Q: The target is a BrnT family toxin from Dyadobacter: MIEFEWDQNNIKHVCDDYPERGNTVFGVESVFYDPDFLVTSKRLIRGELRYYAVGVNSLEMVKAVVYTISGTKVRPISCWPANKQTKRYYYENRKN

The starting binder is this nanobody, numbered sequentially along the chain: QVQLVESGGGLVQAGGSLRLSCAASGSTSNTVKMGWYRQAPGKQRELVATIYSRGQINYADSVKGRFTISRDNAKNTVYLQMNSLKPEDTAVYYCRHILGVGLRGSAYWGQGTQVTVSS

The predicted pose of the binder on its target:
Amino acid sequence: MIEFEWDQNNIKHVCDDYPERGNTVFGVESVFYDPDFLVTSKRLIRGELRYYAVGVNSLEMVKAVVYTISGTKVRPISCWPANKQTKRYYYENRKN
Amino acid sequence: QVQLVESGGGLVQAGGSLRLSCAASGSTSNTVKMGWYRQAPGKQRELVATIYSRGQINYADSVKGRFTISRDNAKNTVYLQMNSLKPEDTAVYYCRHILGVGLRGSAYWGQGTQVTVSS
């Protein structure tokens, strides 16, 4: 089972600062259970390795996510609807 | 390996009810998500309902209030109670389990059970 790290800072940024995105803690976590979850890039930002990925949430909507690894836990940073090009890339690489 | 067997499908009149079952066998200890999907003739397979091992449940808008997903962990079985059935619910219903290993799951599908709702 995937363990997630949430605190007031990333809940605010992921869920509260972008209300139009409709993110919930569960909705964001659900993207990481997609068997076709696909890491698209990695970036080192201020000494922190950030992962950029795409997957579908619990309602099968294609989302882009940014996260870090904190110890053994996933720490979500951002989640938004994938654009057309990102959706195409996801479906072209889907194995399940 | 995990094997999934659906049962409980059939022919029913509109307004009727059916209960689908999905029995899982094999190495199920890492199951994180269980769900029902359906595919009508000429259409893409679509989400119906999911339940996560931690208890969170999601429904497609088209079935909210009419369908209930549940599970019995002791029997490794997930259920779909379908009430107030409509002709548009006619489809092959597939059970799906996702087992979580690391950050990426492995998906397993059943062979499906036909549900036909007559008007």

A: All structures and binding changes here are computed predictions, not measurements.

Q: Up, down or flat: how does mutating the binder's Tyr52 to Trp affect predicted binding?

A: Up, by a large margin. The starting design has no reliable pose, whereas Trp52, in CDR2, packs against the target's Phe26, Ser30, Tyr33 and Ser58 and hydrogen-bonds to the Ser58 backbone. Its broad ring plausibly helps seat the binder on this partly aromatic patch. This becomes the best design so far.

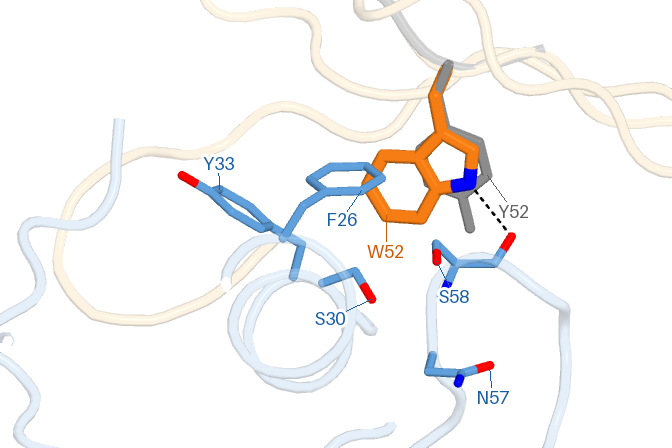
Tyr52 to Trp near the target's Phe26, Ser30, Tyr33 and Ser58, with the old binder laid onto the new pose, the old side chain gray, the new orange and target residues blue. Dashes in these pictures mark polar contacts in a single prediction; the text goes by what most predictions agree on, which may be fewer bonds.

Q: Is a candidate combining Asn58 to Phe, Ile98 to Val and Gly105 to Val expected to bind better or worse?

A: Better, and all three carry forward. In CDR2, Asn58 hydrogen-bonded to the target's Ser58 backbone and touched Leu59 and Glu60; Phe58 instead packs against Phe26, Ser58 and Leu59. In CDR3, Val98 keeps isoleucine's contact with the target's Pro35, and Val105 rests on Tyr33 and Pro35, which glycine only grazed.

Elsewhere, the binder's Tyr37 gains a hydrogen bond to the target's Glu60, Gln56 reaches Phe26, and Arg96 reaches Pro35. The binder's Lys33 loses its salt bridge to Glu60, and Trp52 and Gln56 lose their hydrogen bonds to the target's Ser58 backbone. Added nonpolar packing may outweigh those losses, but no single mutation can be credited.

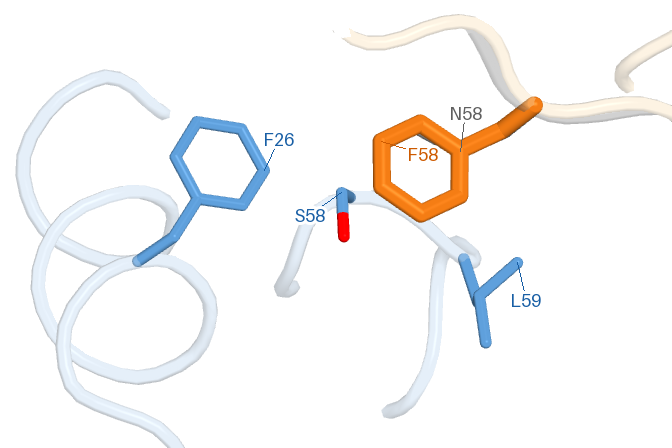
Asn58 to Phe near the target's Phe26, Ser58 and Leu59, with the old binder laid onto the new pose.

Q: Where does Tyr59 to Phe land relative to the best design so far?

A: On par in the predictions, so it is not kept. This CDR2 position has no steady target contact with either ring, which probably makes the hydroxyl dispensable.

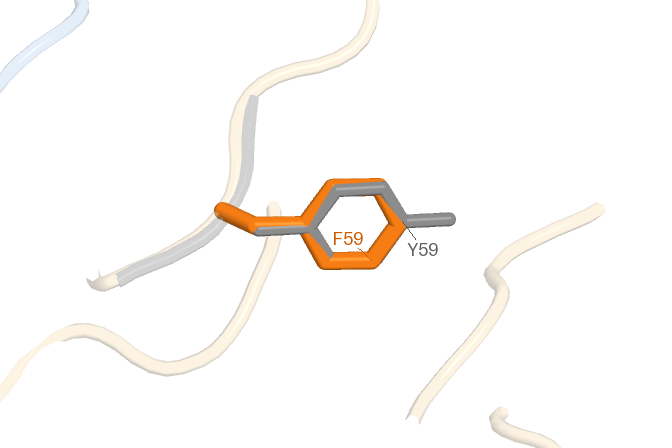
Tyr59 to Phe, with no target residue close enough to draw.

Q: Evaluate Trp52 to Tyr: better, worse or equivalent?

A: Equivalent in predicted binding, and Trp stays. Tyrosine keeps the target's Phe26 and Ser58 but loses Ser30 and Tyr33. Although tryptophan mattered greatly at the start, the mutations added since may now hold the pose well enough for a smaller ring to serve.

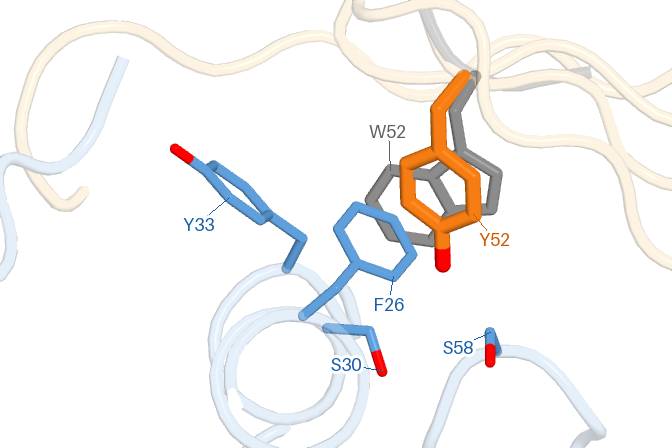
Trp52 to Tyr beside the target's Phe26, Ser30, Tyr33 and Ser58.

Q: What does Gly100 to Ala do to predicted affinity?

A: Raises it, giving a new best design so far. This CDR3 residue keeps its backbone-to-backbone hydrogen bond with the target's Met1 and now also packs against the target's Tyr33. The methyl group seems to fill a small space, and may also stiffen the loop.

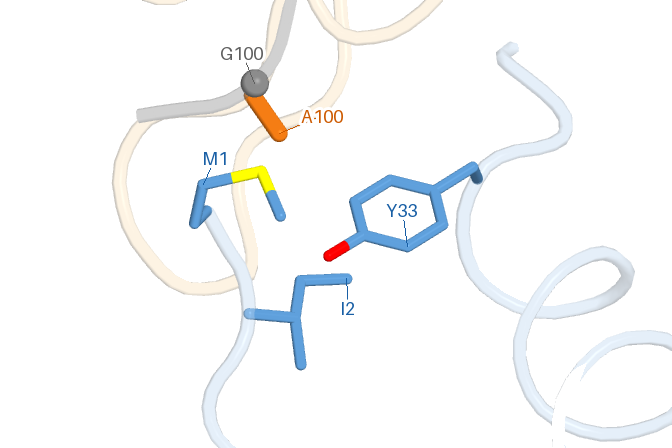
Gly100 to Ala beside the target's Met1, Ile2 and Tyr33.

Q: Does Arg96 to Met send predicted binding up, down or nowhere?

A: It stays flat, so Arg remains. At the base of CDR3, arginine packs on the target's Pro35 and hydrogen-bonds to the backbone of its Asn96. Methionine makes no lasting contact, but the binder's Arg45 picks up a bond to that backbone, perhaps compensating.

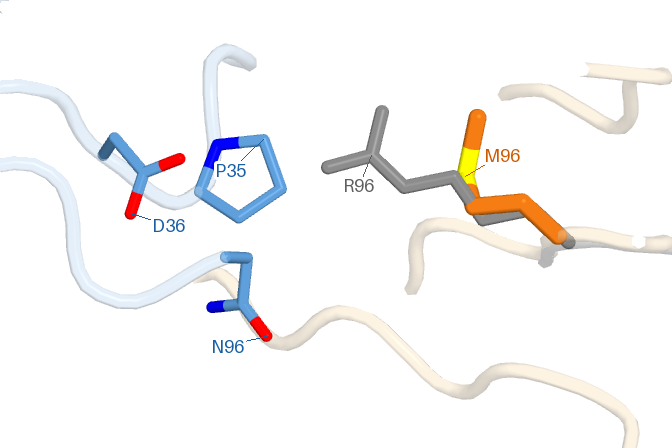
Arg96 to Met near the target's Pro35, Asp36 and Asn96.

Q: Suppose I'm considering ordering Leu103 to Tyr. Should I expect better or worse binding?

A: Neither; the prediction is about the same, and Leu stays. Both CDR3 side chains pack against the target's Ile2. Tyrosine also reaches Val74 and hydrogen-bonds to the Thr72 backbone, yet these extra contacts bring no clear benefit.

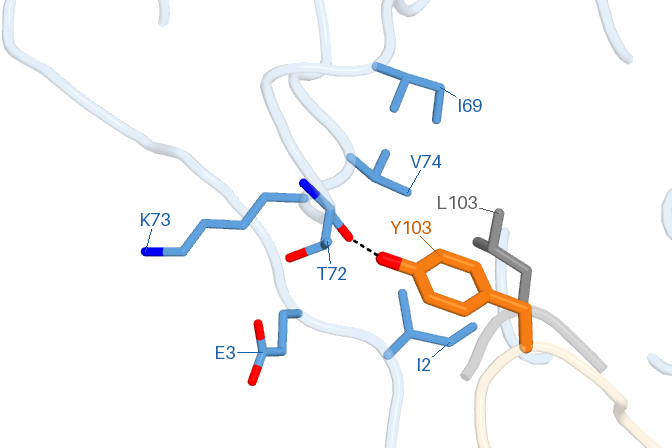
Leu103 to Tyr near the target's Ile2, Thr72 and Val74.

Q: Where does Gln56 to Ile land?

A: Level with the best design so far in predicted binding, so Gln is retained. Either CDR2 side chain leans on the target's Phe26, suggesting that this contact doesn't need a fully hydrophobic partner.

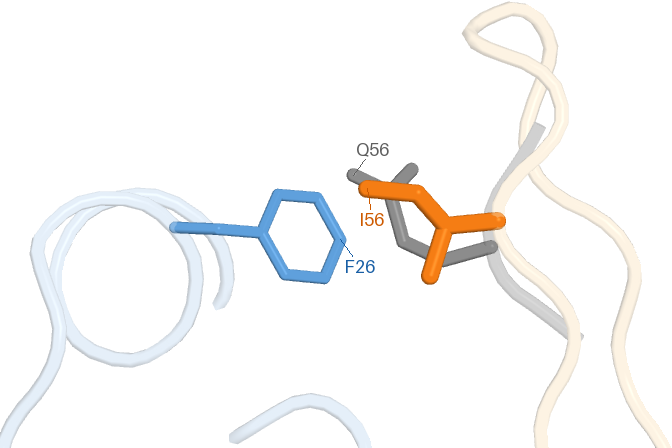
Gln56 to Ile beside the target's Phe26.

Q: Is Ser106 to Lys a better, worse or equivalent binder?

A: Equivalent, as modelled, and it is set aside. Serine and lysine alike only brush the target's Pro35 from CDR3, so the added charge apparently finds no partner.

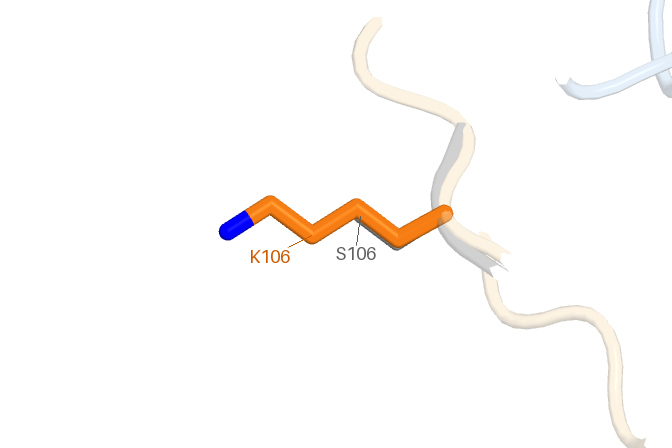
Ser106 to Lys, with no target residue close enough to draw.

Q: What does Phe58 to Leu do to affinity?

A: Nothing meaningful is predicted, so Phe stays. Leucine keeps the target's Leu59 but gives up Phe26 and Ser58. The binder's Tyr37 also loses its bond to the target's Glu60, and Arg96 its packing on Pro35. The contacts don't explain why these losses cost so little.

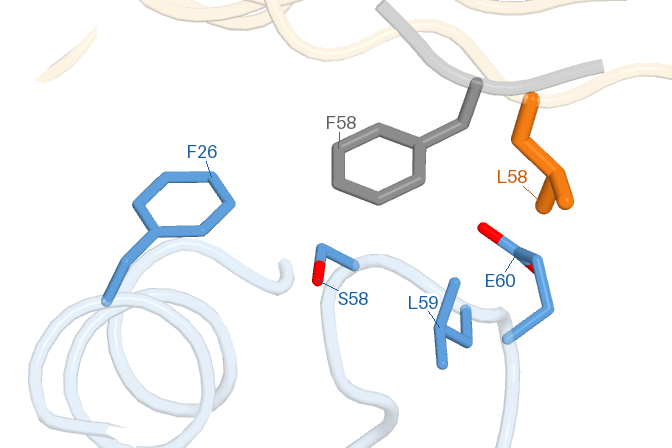
Phe58 to Leu near the target's Phe26, Ser58, Leu59 and Glu60.

Q: Up, down or flat for Trp52 to Tyr, now with Ala100 in place?

A: Predicted flat again, and Trp is kept. As before, tyrosine holds the target's Phe26 and Ser58 while releasing Ser30 and Tyr33, so either ring appears adequate in the developed interface.

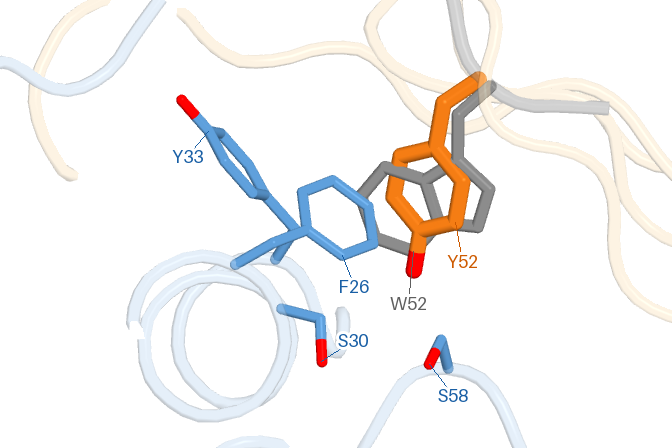
Trp52 to Tyr near the target's Phe26, Ser30, Tyr33 and Ser58.

Q: Would Asn30 to Leu bind better or worse?

A: Neither, according to the prediction, so Asn remains. This CDR1 position makes no stable target contact before or after, and a hydrophobic side chain is unlikely to help without a surface to cover.

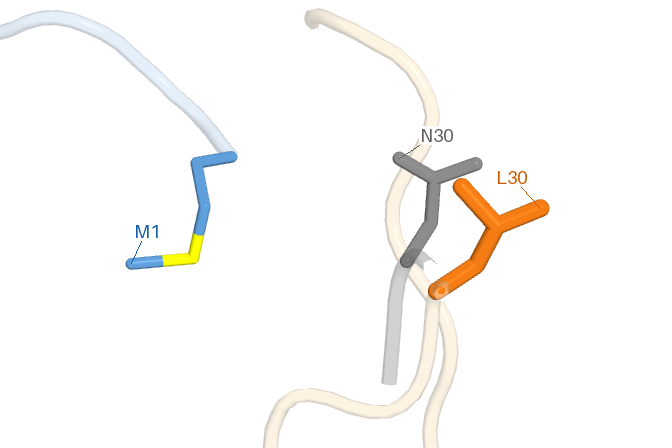
Asn30 to Leu near the target's Met1.

Q: Where does a candidate with Lys33 to Asp, Phe58 to Tyr and Gly102 to Phe land?

A: Far below the best design so far in predicted binding, and it is discarded. No reliable pose emerges. Previously, Lys33 in CDR1 grazed the target's Tyr33, Phe58 packed on Phe26, Ser58 and Leu59, and Gly102 in CDR3 skimmed Met1 and Ile2. An acid at binder position 33 might be repelled by the target's Glu60, but the mutations' effects can't be separated.

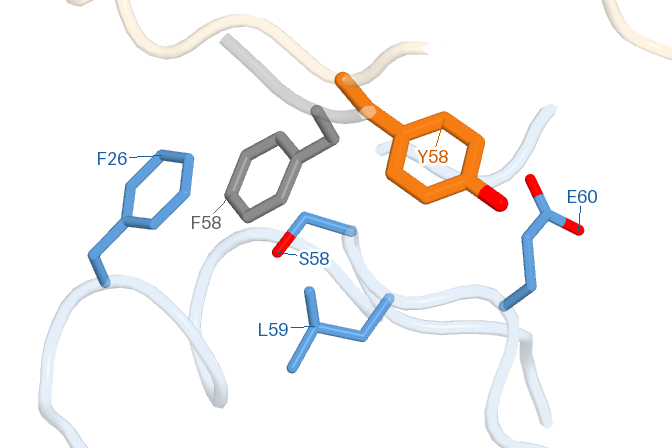
Phe58 to Tyr near the target's Phe26, Ser58, Leu59 and Glu60.

Q: Evaluate Lys33 to Glu, Phe58 to Gln and Val105 to Tyr together.

A: A much worse binder in the predictions, also dropped for this round of design and without a dependable pose. This candidate again reverses the charge at binder position 33. It also makes position 58 polar and puts a bulky ring where valine sat against the target's Tyr33 and Pro35. Any of these could contribute.

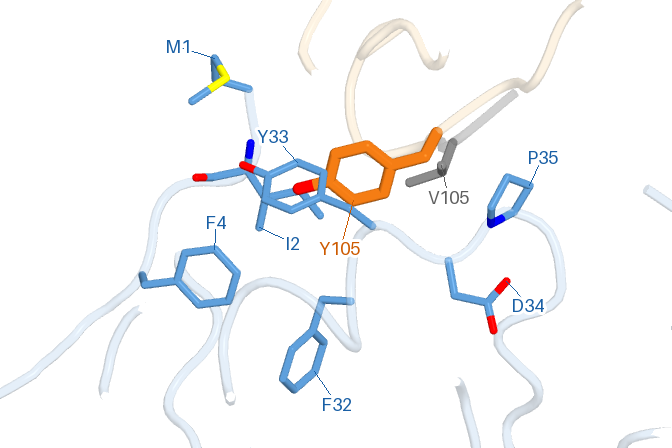
Val105 to Tyr near the target's Phe32, Tyr33 and Pro35, with the variant laid onto the earlier design's pose.

Q: What does Val105 to Thr do to predicted affinity?

A: Lowers it, so Val stays. Threonine still packs against the target's Tyr33 but loses Pro35. The two side chains have nearly the same shape, with a hydroxyl replacing a methyl, so this spot likely prefers a nonpolar surface.

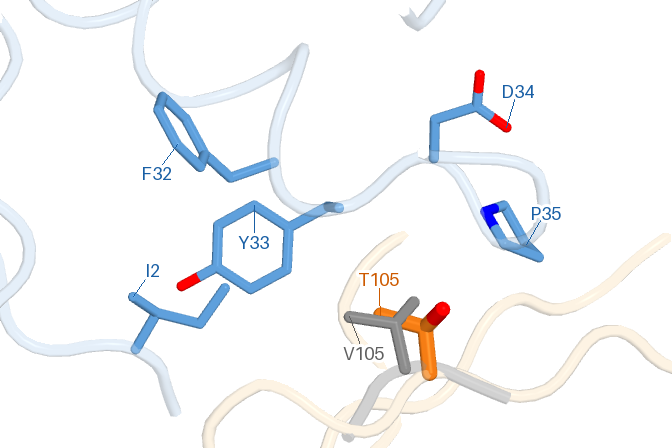
Val105 to Thr beside the target's Tyr33 and Pro35.

Q: Up, down or flat for Arg96 to Gly, Gly102 to Arg and Leu103 to Gly together?

A: Predicted binding goes sharply down, and none is kept. Gly96 loses arginine's contacts with the target's Pro35 and Asn96, Arg102 finds no steady partner, and Gly103 only skims Met1 and Ile2, where leucine packed on Ile2. The binder's Phe58 shifts from the target's Phe26 and Ser58 toward Glu60, while Tyr37 loses its bond to Glu60. Lost packing and a looser CDR3 may unsettle the wider interface, though no one mutation can be blamed.

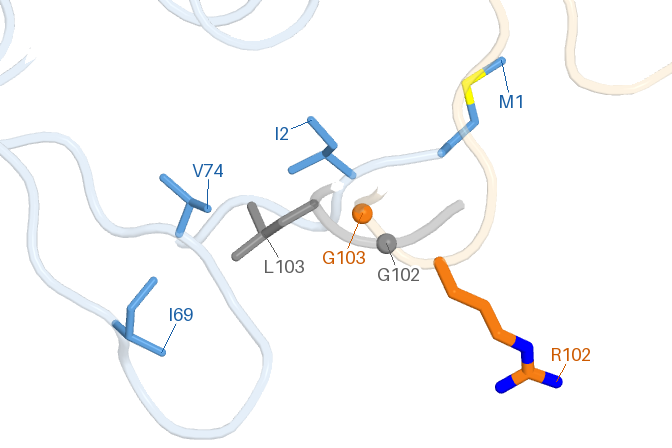
Leu103 to Gly and Gly102 to Arg near the target's Met1, Ile2, Ile69 and Val74.

Q: If I ordered Ala100 to Tyr, should I expect better or worse binding?

A: Worse; predicted binding drops, and Ala stays. Tyrosine packs against the target's Met1, Ile2 and Tyr33, but the backbone hydrogen bond to Met1 disappears. The binder's Arg96 also comes off Pro35, and Leu103 off Ile2. A space that suits a methyl seems unable to take a ring without displacing the loop.

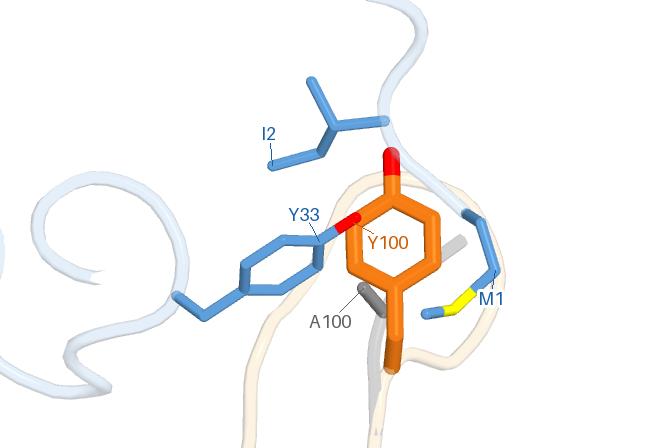
Ala100 to Tyr beside the target's Met1, Ile2 and Tyr33.

Q: Where does Gly102 to Tyr land?

A: On par in predicted binding, so Gly remains. Glycine grazes the target's Met1 and Ile2, whereas tyrosine packs on Thr72 and hydrogen-bonds to its backbone. As at position 103, reaching Thr72 brings no evident gain.

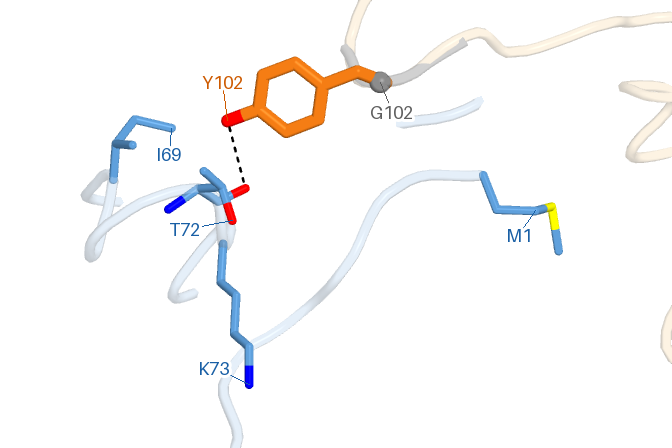
Gly102 to Tyr near the target's Met1, Ile69, Thr72 and Lys73.

Q: Which design is best overall?

A: The one carrying Tyr52 to Trp, Asn58 to Phe, Ile98 to Val, Gly100 to Ala and Gly105 to Val. It has a confidently modelled interface and is predicted to bind far better than the start.

Its sequence is: QVQLVESGGGLVQAGGSLRLSCAASGSTSNTVKMGWYRQAPGKQRELVATIWSRGQIFYADSVKGRFTISRDNAKNTVYLQMNSLKPEDTAVYYCRHVLAVGLRVSAYWGQGTQVTVSS

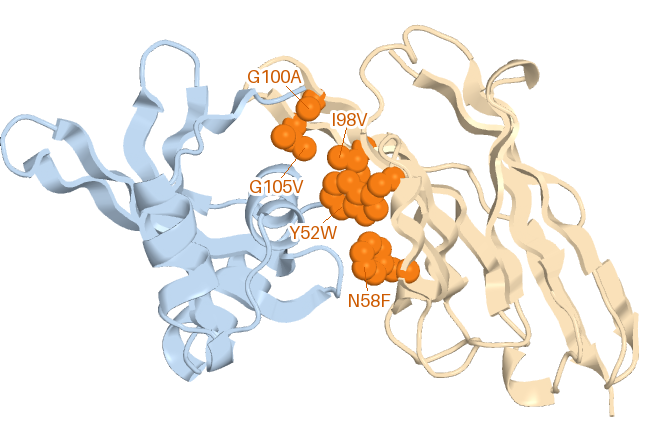
The final complex, with the target pale blue, the binder pale orange and side chains that differ from the start as orange spheres.

Q: What does this target want from a binder?

A: The predictions favor nonpolar packing on two neighboring patches. CDR2 covers the target's Phe26, Ser30, Tyr33, Ser58 and Leu59, using an aromatic at 52 and a hydrophobic residue at 58. Trp and Phe work there, though Tyr52 or Leu58 serves about equally in the developed interface. CDR3 covers the target's Met1, Ile2, Tyr33 and Pro35, with compact Ala100 preserving a backbone hydrogen bond, nonpolar Val105 and Val98 on Pro35, and Leu or Tyr at 103 on Ile2.

Polar contacts accompany this packing: the binder's Arg54 forms a salt bridge with the target's Glu29, and Tyr37 hydrogen-bonds to Glu60, though neither binder residue is tested by mutation.

The predictions disfavor a bulky ring at 100 and a polar substitute for Val105. Acids at binder position 33 and stripping the side chains from 96 and 103 are suspect, but appear only in combinations. The substitutions tried at 30, 56, 59 and 106, and extra reach toward the target's Thr72, offer no predicted gain.